The target is a histone acetyltransferase from Tatumella, possibly just one domain of it: MAVKYQKVDPQMDLFEVYKEHMQPFIQDLFGWDEQFQKQGFSRALRREDFRWVIIDDVKAGIIHRQAENENIKISLLVIFRQFQRRGYGYRLMTSLVDSTGAGKTLTWNCLKNNVPALALYDKIEATERTETDYFYCYTYQNPRLVRNQ

The starting design is an 81-residue minibinder: MITEVEYRGYTILLRATINPETGDIKVYAFVYKNDDDDDDDDSDYVEFYFNRKDLGNALSEEEAIEIALEKIKKFIDELLR

Computed backbone of the complex, before any changes:
Amino acid sequence: MAVKYQKVDPQMDLFEVYKEHMQPFIQDLFGWDEQFQKQGFSRALRREDFRWVIIDDVKAGIIHRQAENENIKISLLVIFRQFQRRGYGYRLMTSLVDSTGAGKTLTWNCLKNNVPALALYDKIEATERTETDYFYCYTYQNPRLVRNQ
Amino acid sequence: MITEVEYRGYTILLRATINPETGDIKVYAFVYKNDDDDDDDDSDYVEFYFNRKDLGNALSEEEAIEIALEKIKKFIDELLR
Repeated sequence: MAVKYQKVDPQMDLFEVYKEHMQPFIQDLFGWDEQFQKQGFSRALRREDFRWVIIDDVKAGIIHRQAENENIKISLLVIFRQFQRRGYGYRLMTSLVDSTGAGKTLTWNCLKNNVPALALYDKIEATERTETDYFYCYTYQNPRLVRNQ
Repeated sequence: MITEVEYRGYTILLRATINPETGDIKVYAFVYKNDDDDDDDDSDYVEFYFNRKDLGNALSEEEAIEIALEKIKKFIDELLR
């Protein structure tokens, strides 16, 4: 049942994983420019923050997380195609929510045309969903225990 | 058109396009902190997408970039307030 994380291999082509997962959605909304996307991806998402997502002893996907004060931001979450529709996305998200400490938040955004991801996220007990023109923005907040003193 | 701007420790990487048949104009931007020397886990990374609603009467990619940049710089100013 446990979700485990492992640093990605130094030679793994993270941009190709990003492209395979995101290109259809970005192409539909914005148009895909390979050099622009590669430059932005490589500079904005630090390689050291990527992890394999290990479920049932298999490397089922990758995740990029970064800490922002009392918040953990999920910047990329991929379940590889051969492992989709097995509940692994739900198990991963539930694990991330359950591991969010008291008084802390977990945030993630999703493009509005990413229907499969939205279907997953609609099952998750997020505290709040807001939106921009192109994204739904999710927050889970573990309520801080308030001691009346 | 692709433009890169540094502002208050952030890199703003923007791409503007105009559809020549419709006049539709869009800007996509990556915004991230430049700090390679910082071992702190805090980082700011955000993507922006702008369309005609945001870009007003811009008639060129250059004008669209200027408008998007102003909005992004305002966002960065609020982060650093």

The binder lays its strands against a helical stretch of the target, where F30, F36 and G40 offer a largely nonpolar surface. Binder loops reach toward the target's Q66 and K73 on one side and D133 and Y134 on the other. Nothing here was made or tested; all structures and binding effects are predictions.

## Design 1

The first mutations are L to F at position 13 and F to L at position 30. The binder's L13 rests on target F36 and Q39, and its F30 on target F36, Q37 and G40.

By the model, this design is far less likely to bind, and it finds no reliable pose. Either added bulk at 13 or the lost ring at 30 could be responsible. The start remains the working design.

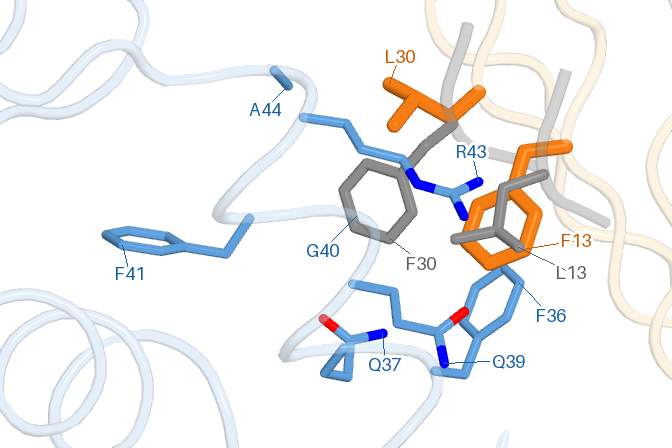
Mutations at 13 and 30 near target F36, Q39 and G40, with old side chains gray, new ones orange and target residues blue. Dashes in these pictures mark polar contacts in a single prediction; the text follows the consensus of the predictions, so the two can differ.

## Design 2

Next come F to W at position 30 and Y to F at position 32. The old rings touch target F36, Q37 and G40, and R43 and A44, respectively.

The model rates binding more likely, making this the working design. W30 keeps target F36 and G40 and reaches Y18, F41 and A44, while F32 stays on R43. The larger indole probably fills the space beside the tiny glycine better, though the mutations are not tested separately.

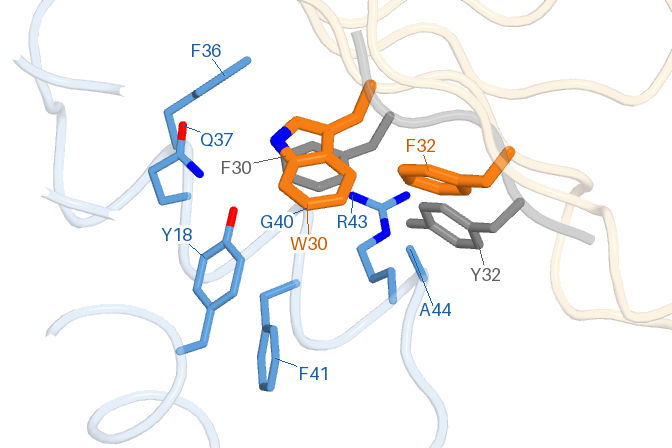
Binder W30 and F32 with target Y18, F36, F41 and R43.

## Design 3

F to L at position 50 changes a strand residue that only grazes target F30.

Predicted binding becomes far more likely, and L50 joins the working design. Leucine also just grazes F30, although binder N51 now packs against target Y134. The contacts do not explain so large a gain.

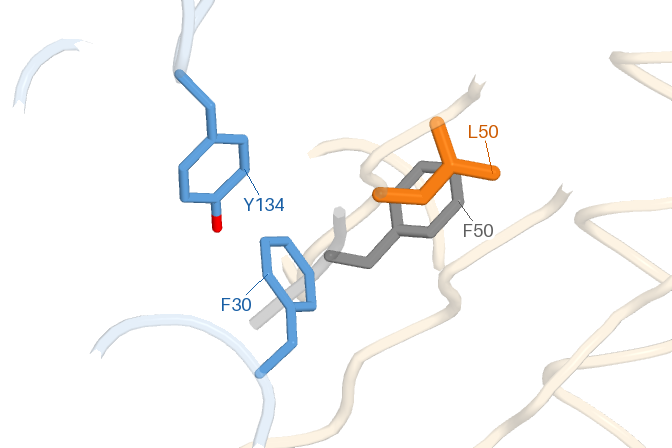
F to L at position 50, with target F30 and Y134.

## Design 4

This design pairs L to M at position 13, over target F36 and Q39, with W to H at position 30, nestled among target Y18, F36, G40, F41, A44 and L45.

It is much less likely to bind, by the model, and is dropped. M13 keeps leucine's partners, but H30 reaches only F36 and G40, and binder Y28 and Y45 also lose contacts. The smaller, more polar ring is the likelier cause.

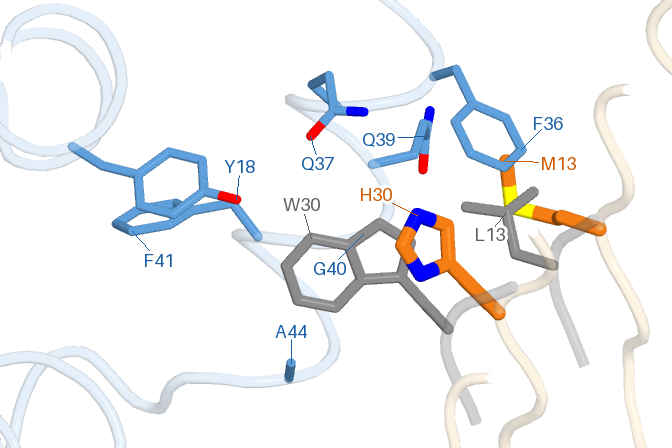
Binder M13 and H30 with target F36, Q39 and G40.

## Design 5

Two loop mutations follow: D to K at position 42, which brushes target R46, and S to T at position 43, which rests on target Q66.

The predicted chance of binding barely moves, and neither is kept. K42 meets target A67, while T43 makes only glancing contacts, suggesting a tolerant loop.

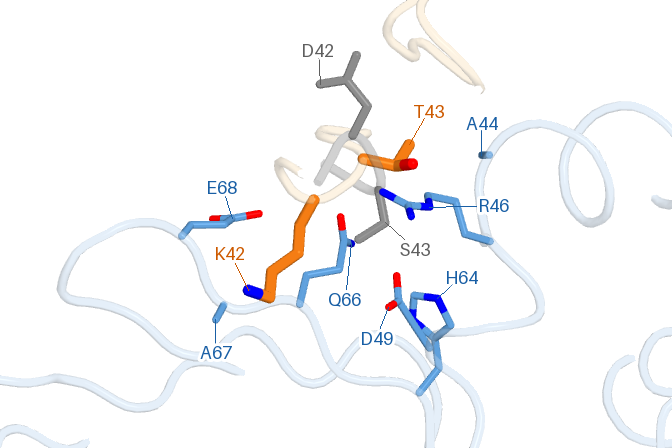
Binder K42 and T43 with target R46, Q66 and A67.

## Design 6

The mutations are R to I at position 15 and Y to N at position 45. R15 hydrogen-bonds to the target backbone at F30 and G31, salt-bridges to D33 and packs on F36. Y45 lies against target A44, L45 and S75, its backbone bonded to K73.

Binding looks far less likely to the model, so both are discarded. The pose shifts: I15 still packs on D33 and F36 but cannot make arginine's polar bonds, and N45 hardly reaches the target. Either loss could matter.

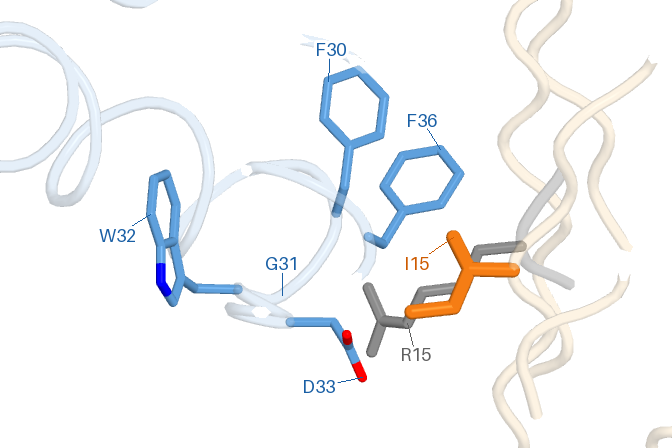
R to I at position 15, with target G31, D33 and F36.

## Design 7

Here the mutations are K to F at position 26, D to W at position 39 and K to Y at position 53. K26 hydrogen-bonds to the backbone of target L29 and packs on F30, D39 skims target R46, and K53 salt-bridges to target D133.

The model finds this design less likely to bind, and it is set aside. F26 packs on target F30 and Y134, while W39 and Y53 make no lasting contact. Losing both lysines' polar bonds may outweigh the new packing.

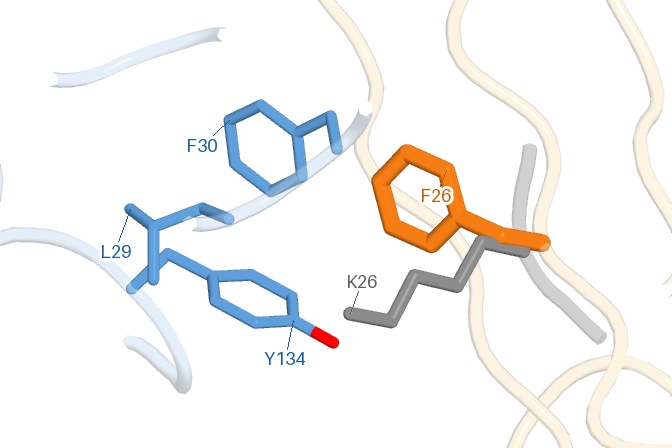
K to F at position 26, with target L29, F30 and Y134.

## Design 8

K to M at position 26 is tried alone, replacing the lysine bonded to target L29.

The result is far less likely to bind, by the model, and K26 stays. Methionine packs on target F30 and Y134 but has no amino group to offer the backbone carbonyl, which suggests that this hydrogen bond matters.

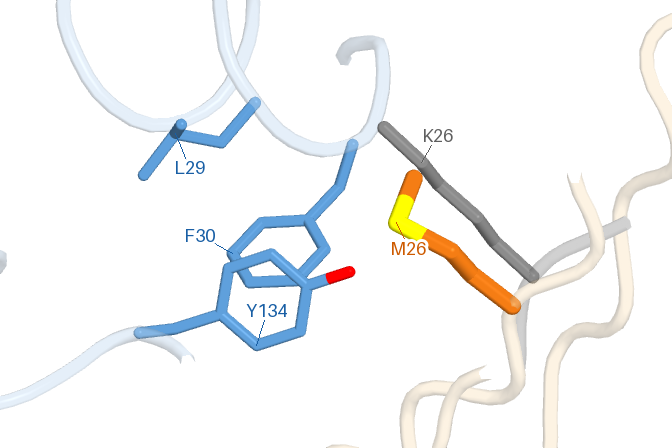
K to M at position 26, with target L29, F30 and Y134.

## Design 9

This design combines L to V at position 13, F to I at position 32 and Y to F at position 49. The old residues touch, in turn, target F36 and Q39; R43 and A44; and F30, Y134 and F135.

The model sees about the same likelihood of binding, so the working design stands. V13 and I32 keep those partners, and F49 adds target L111. These positions seem to accept more than one nonpolar shape.

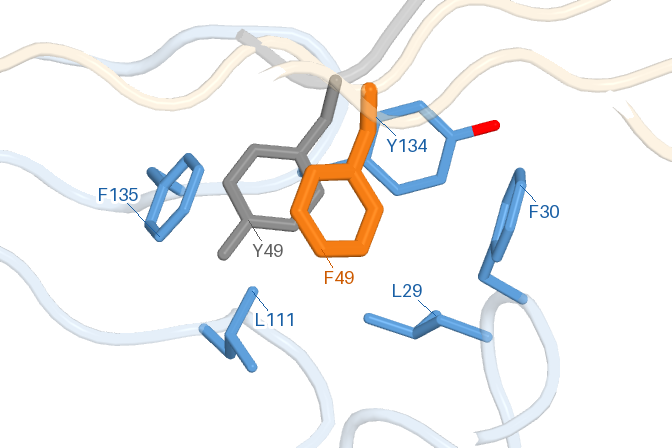
Y to F at position 49, with target F30, L111, Y134 and F135.

## Design 10

Now come W to V at position 30, Y to W at position 49 and L to I at position 50. W30 sits between target F36 and L45, Y49 lies on target F30, Y134 and F135, and L50 grazes target F30.

Binding is predicted to be much less likely, and none is kept. W49 adds target I26, L29 and L111, but V30 scarcely reaches A44 and I50 has no stable contact. The space vacated at 30 plausibly dominates.

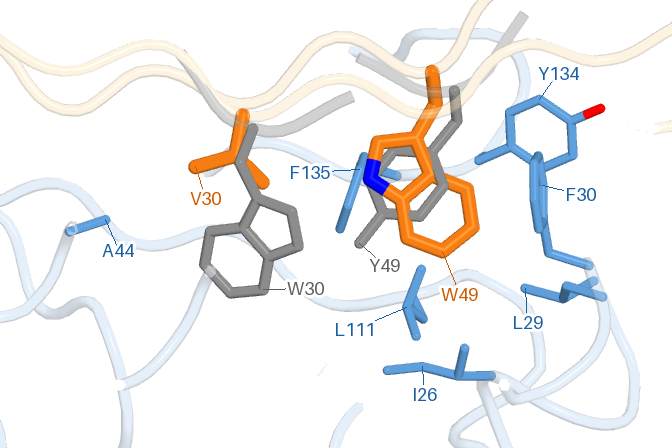
Binder V30 and W49 with target F30, A44 and Y134.

## Design 11

The mutations are S to Y at position 43, D to N at position 44 and D to Y at position 54. S43 rests on target Q66, D44 brushes it, and D54 sits near the like-charged target D133.

By the model, binding is about as likely as before, and the working design is unchanged. Y43 bonds to the backbone of target A44 and packs on R46, N44 bonds to E68, and Y54 packs on D133. These new loop contacts apparently add little.

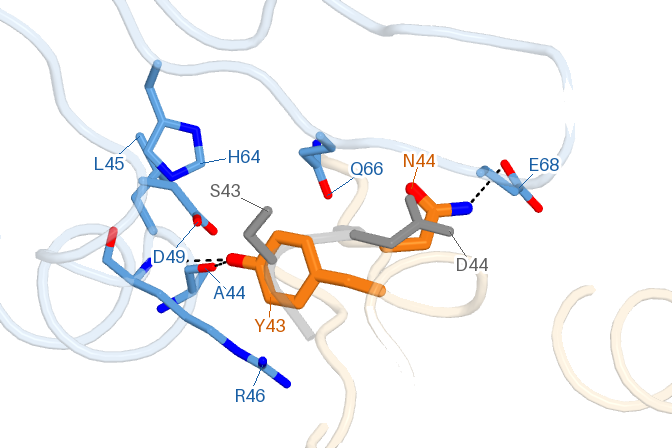
Binder Y43 and N44 with target A44, R46 and E68, the old binder overlaid on the new pose.

## Design 12

K to Y at position 26 comes with D to E at position 41 and D to K at position 42. The lysine bonds to target L29, and both aspartates skim target R46.

This combination is far less likely to bind in the model and is left behind. Y26 only brushes target L29 and F30, while E41 and K42 touch little. K42 was tolerated in design 5, so suspicion falls on the loss of K26.

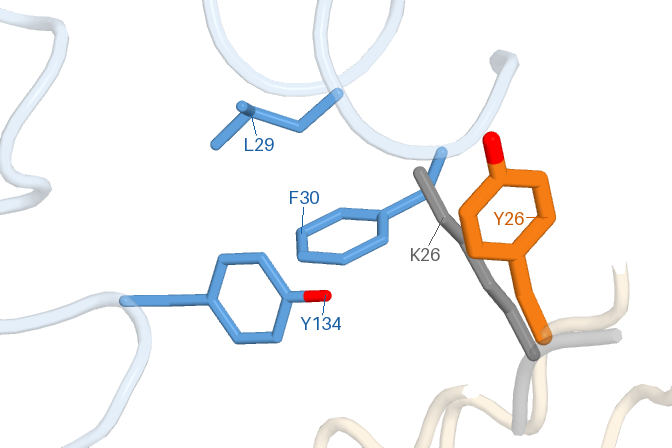
K to Y at position 26, with target L29, F30 and Y134.

## Design 13

W to N at position 30 and F to E at position 32 replace the rings lying against the target helix from F36 to A44.

The model judges binding far less likely and yields no dependable pose, so both rings stay. Smaller polar side chains probably cannot cover this greasy surface.

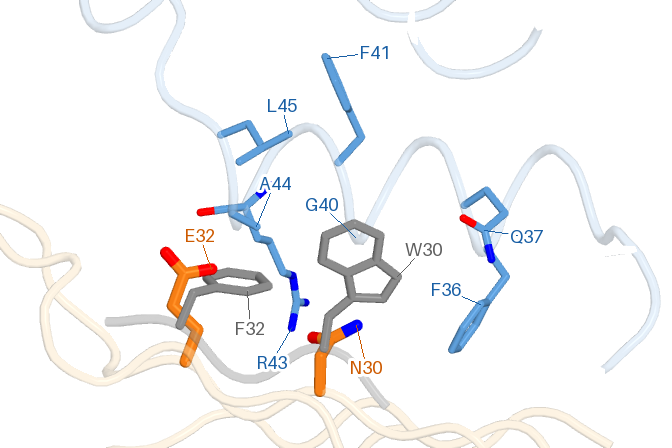
Binder N30 and E32 with target F36, F41, R43 and A44.

## Design 14

R to N at position 15 alone changes the residue that bonds to target F30, G31 and D33.

Predicted binding is much less likely, and R15 is retained. N15 touches only target F36, and a new salt bridge from binder D44 to target K73 does not compensate. Asparagine seems to lack the necessary reach and charge.

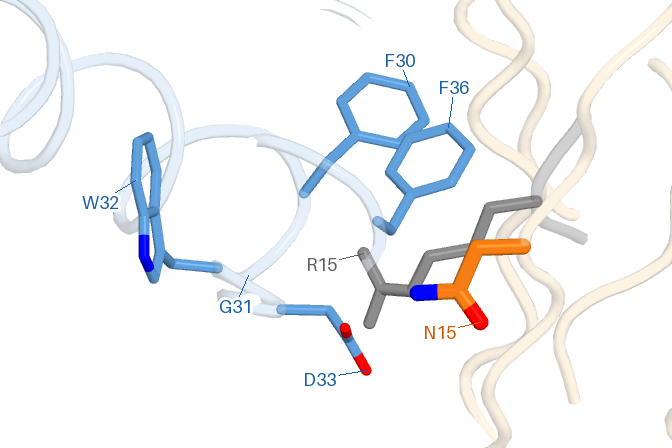
R to N at position 15, with target G31, D33 and F36.

## Design 15

T to V at position 17 alters a residue in light contact with target F30.

The modelled likelihood of binding is essentially unchanged, so T17 stays. Valine packs on F30, perhaps offsetting lost hydrogen bonds from binder R15 to target F30 and from binder Y28 to target Q37.

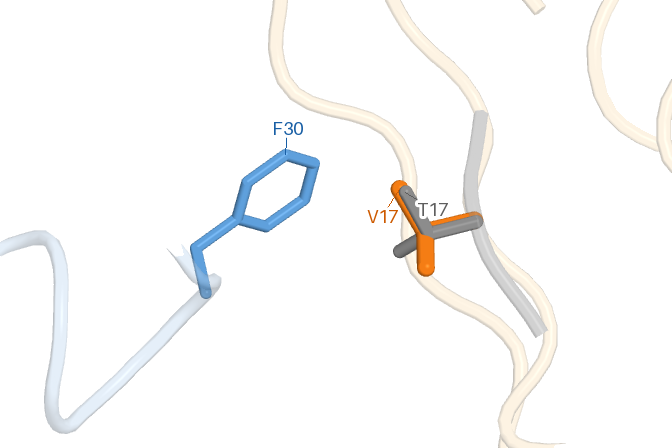
T to V at position 17, with target F30.

## Design 16

The mutations are D to S at position 41, D to T at position 42 and Y to M at position 49. The aspartates skim target R46, and Y49 lies on target F30, Y134 and F135.

By the model this design is more likely to bind, and all three are carried forward. M49 keeps tyrosine's partners and adds target L111, while S41 and T42 touch little. A flexible methionine may fit better, or the less acidic loop may help; the effects cannot be separated.

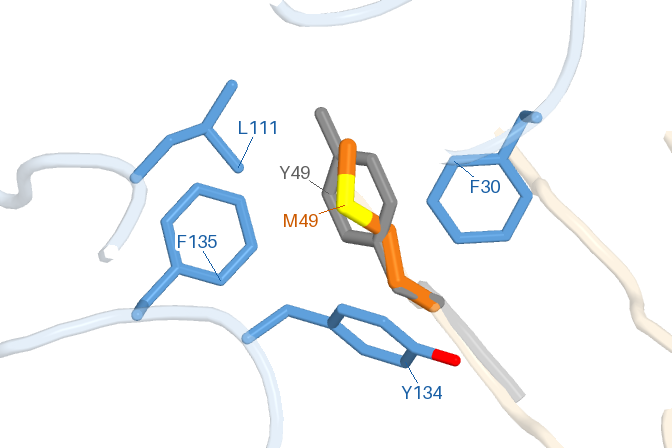
Y to M at position 49, with target F30, L111, Y134 and F135.

## What the predictions favor

Design 16 is the best overall, predicted with a confident interface and far more likely to bind than the start: MITEVEYRGYTILLRATINPETGDIKVYAWVFKNDDDDDDSTSDYVEFMLNRKDLGNALSEEEAIEIALEKIKKFIDELLR

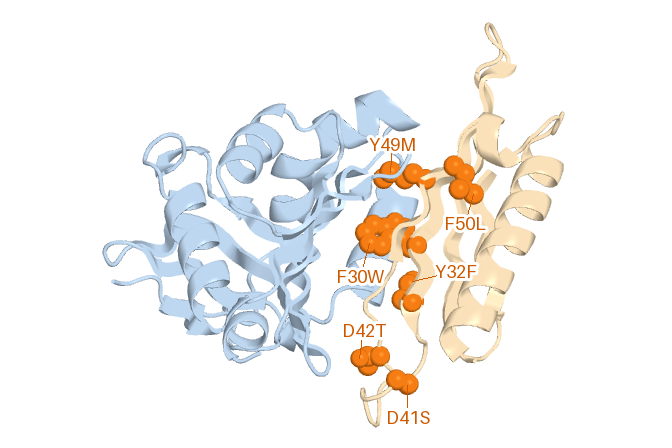
The final complex, target pale blue and binder pale orange, with side chains that differ from the start as orange spheres.

The predictions favor a large aromatic at binder position 30, with tryptophan spanning target Y18, F36, G40, F41 and L45. Every design with something smaller than phenylalanine there fares badly, though always alongside other mutations. Nonpolar side chains suit positions 13 and 32 nearby, and position 49 against target F30, L111, Y134 and F135. Binder Y28 and Y45 add further packing, and leucine beats phenylalanine at 50 for reasons that remain unclear.

Around this core, the model favors long, positively charged hydrogen-bond donors: R15 toward target G31 and D33, and K26 toward the backbone of L29. Avoid trading these for shorter or greasier side chains, or shrinking W30. The loop at binder positions 42 to 44 appears forgiving, but extra contacts there bring no clear predicted benefit.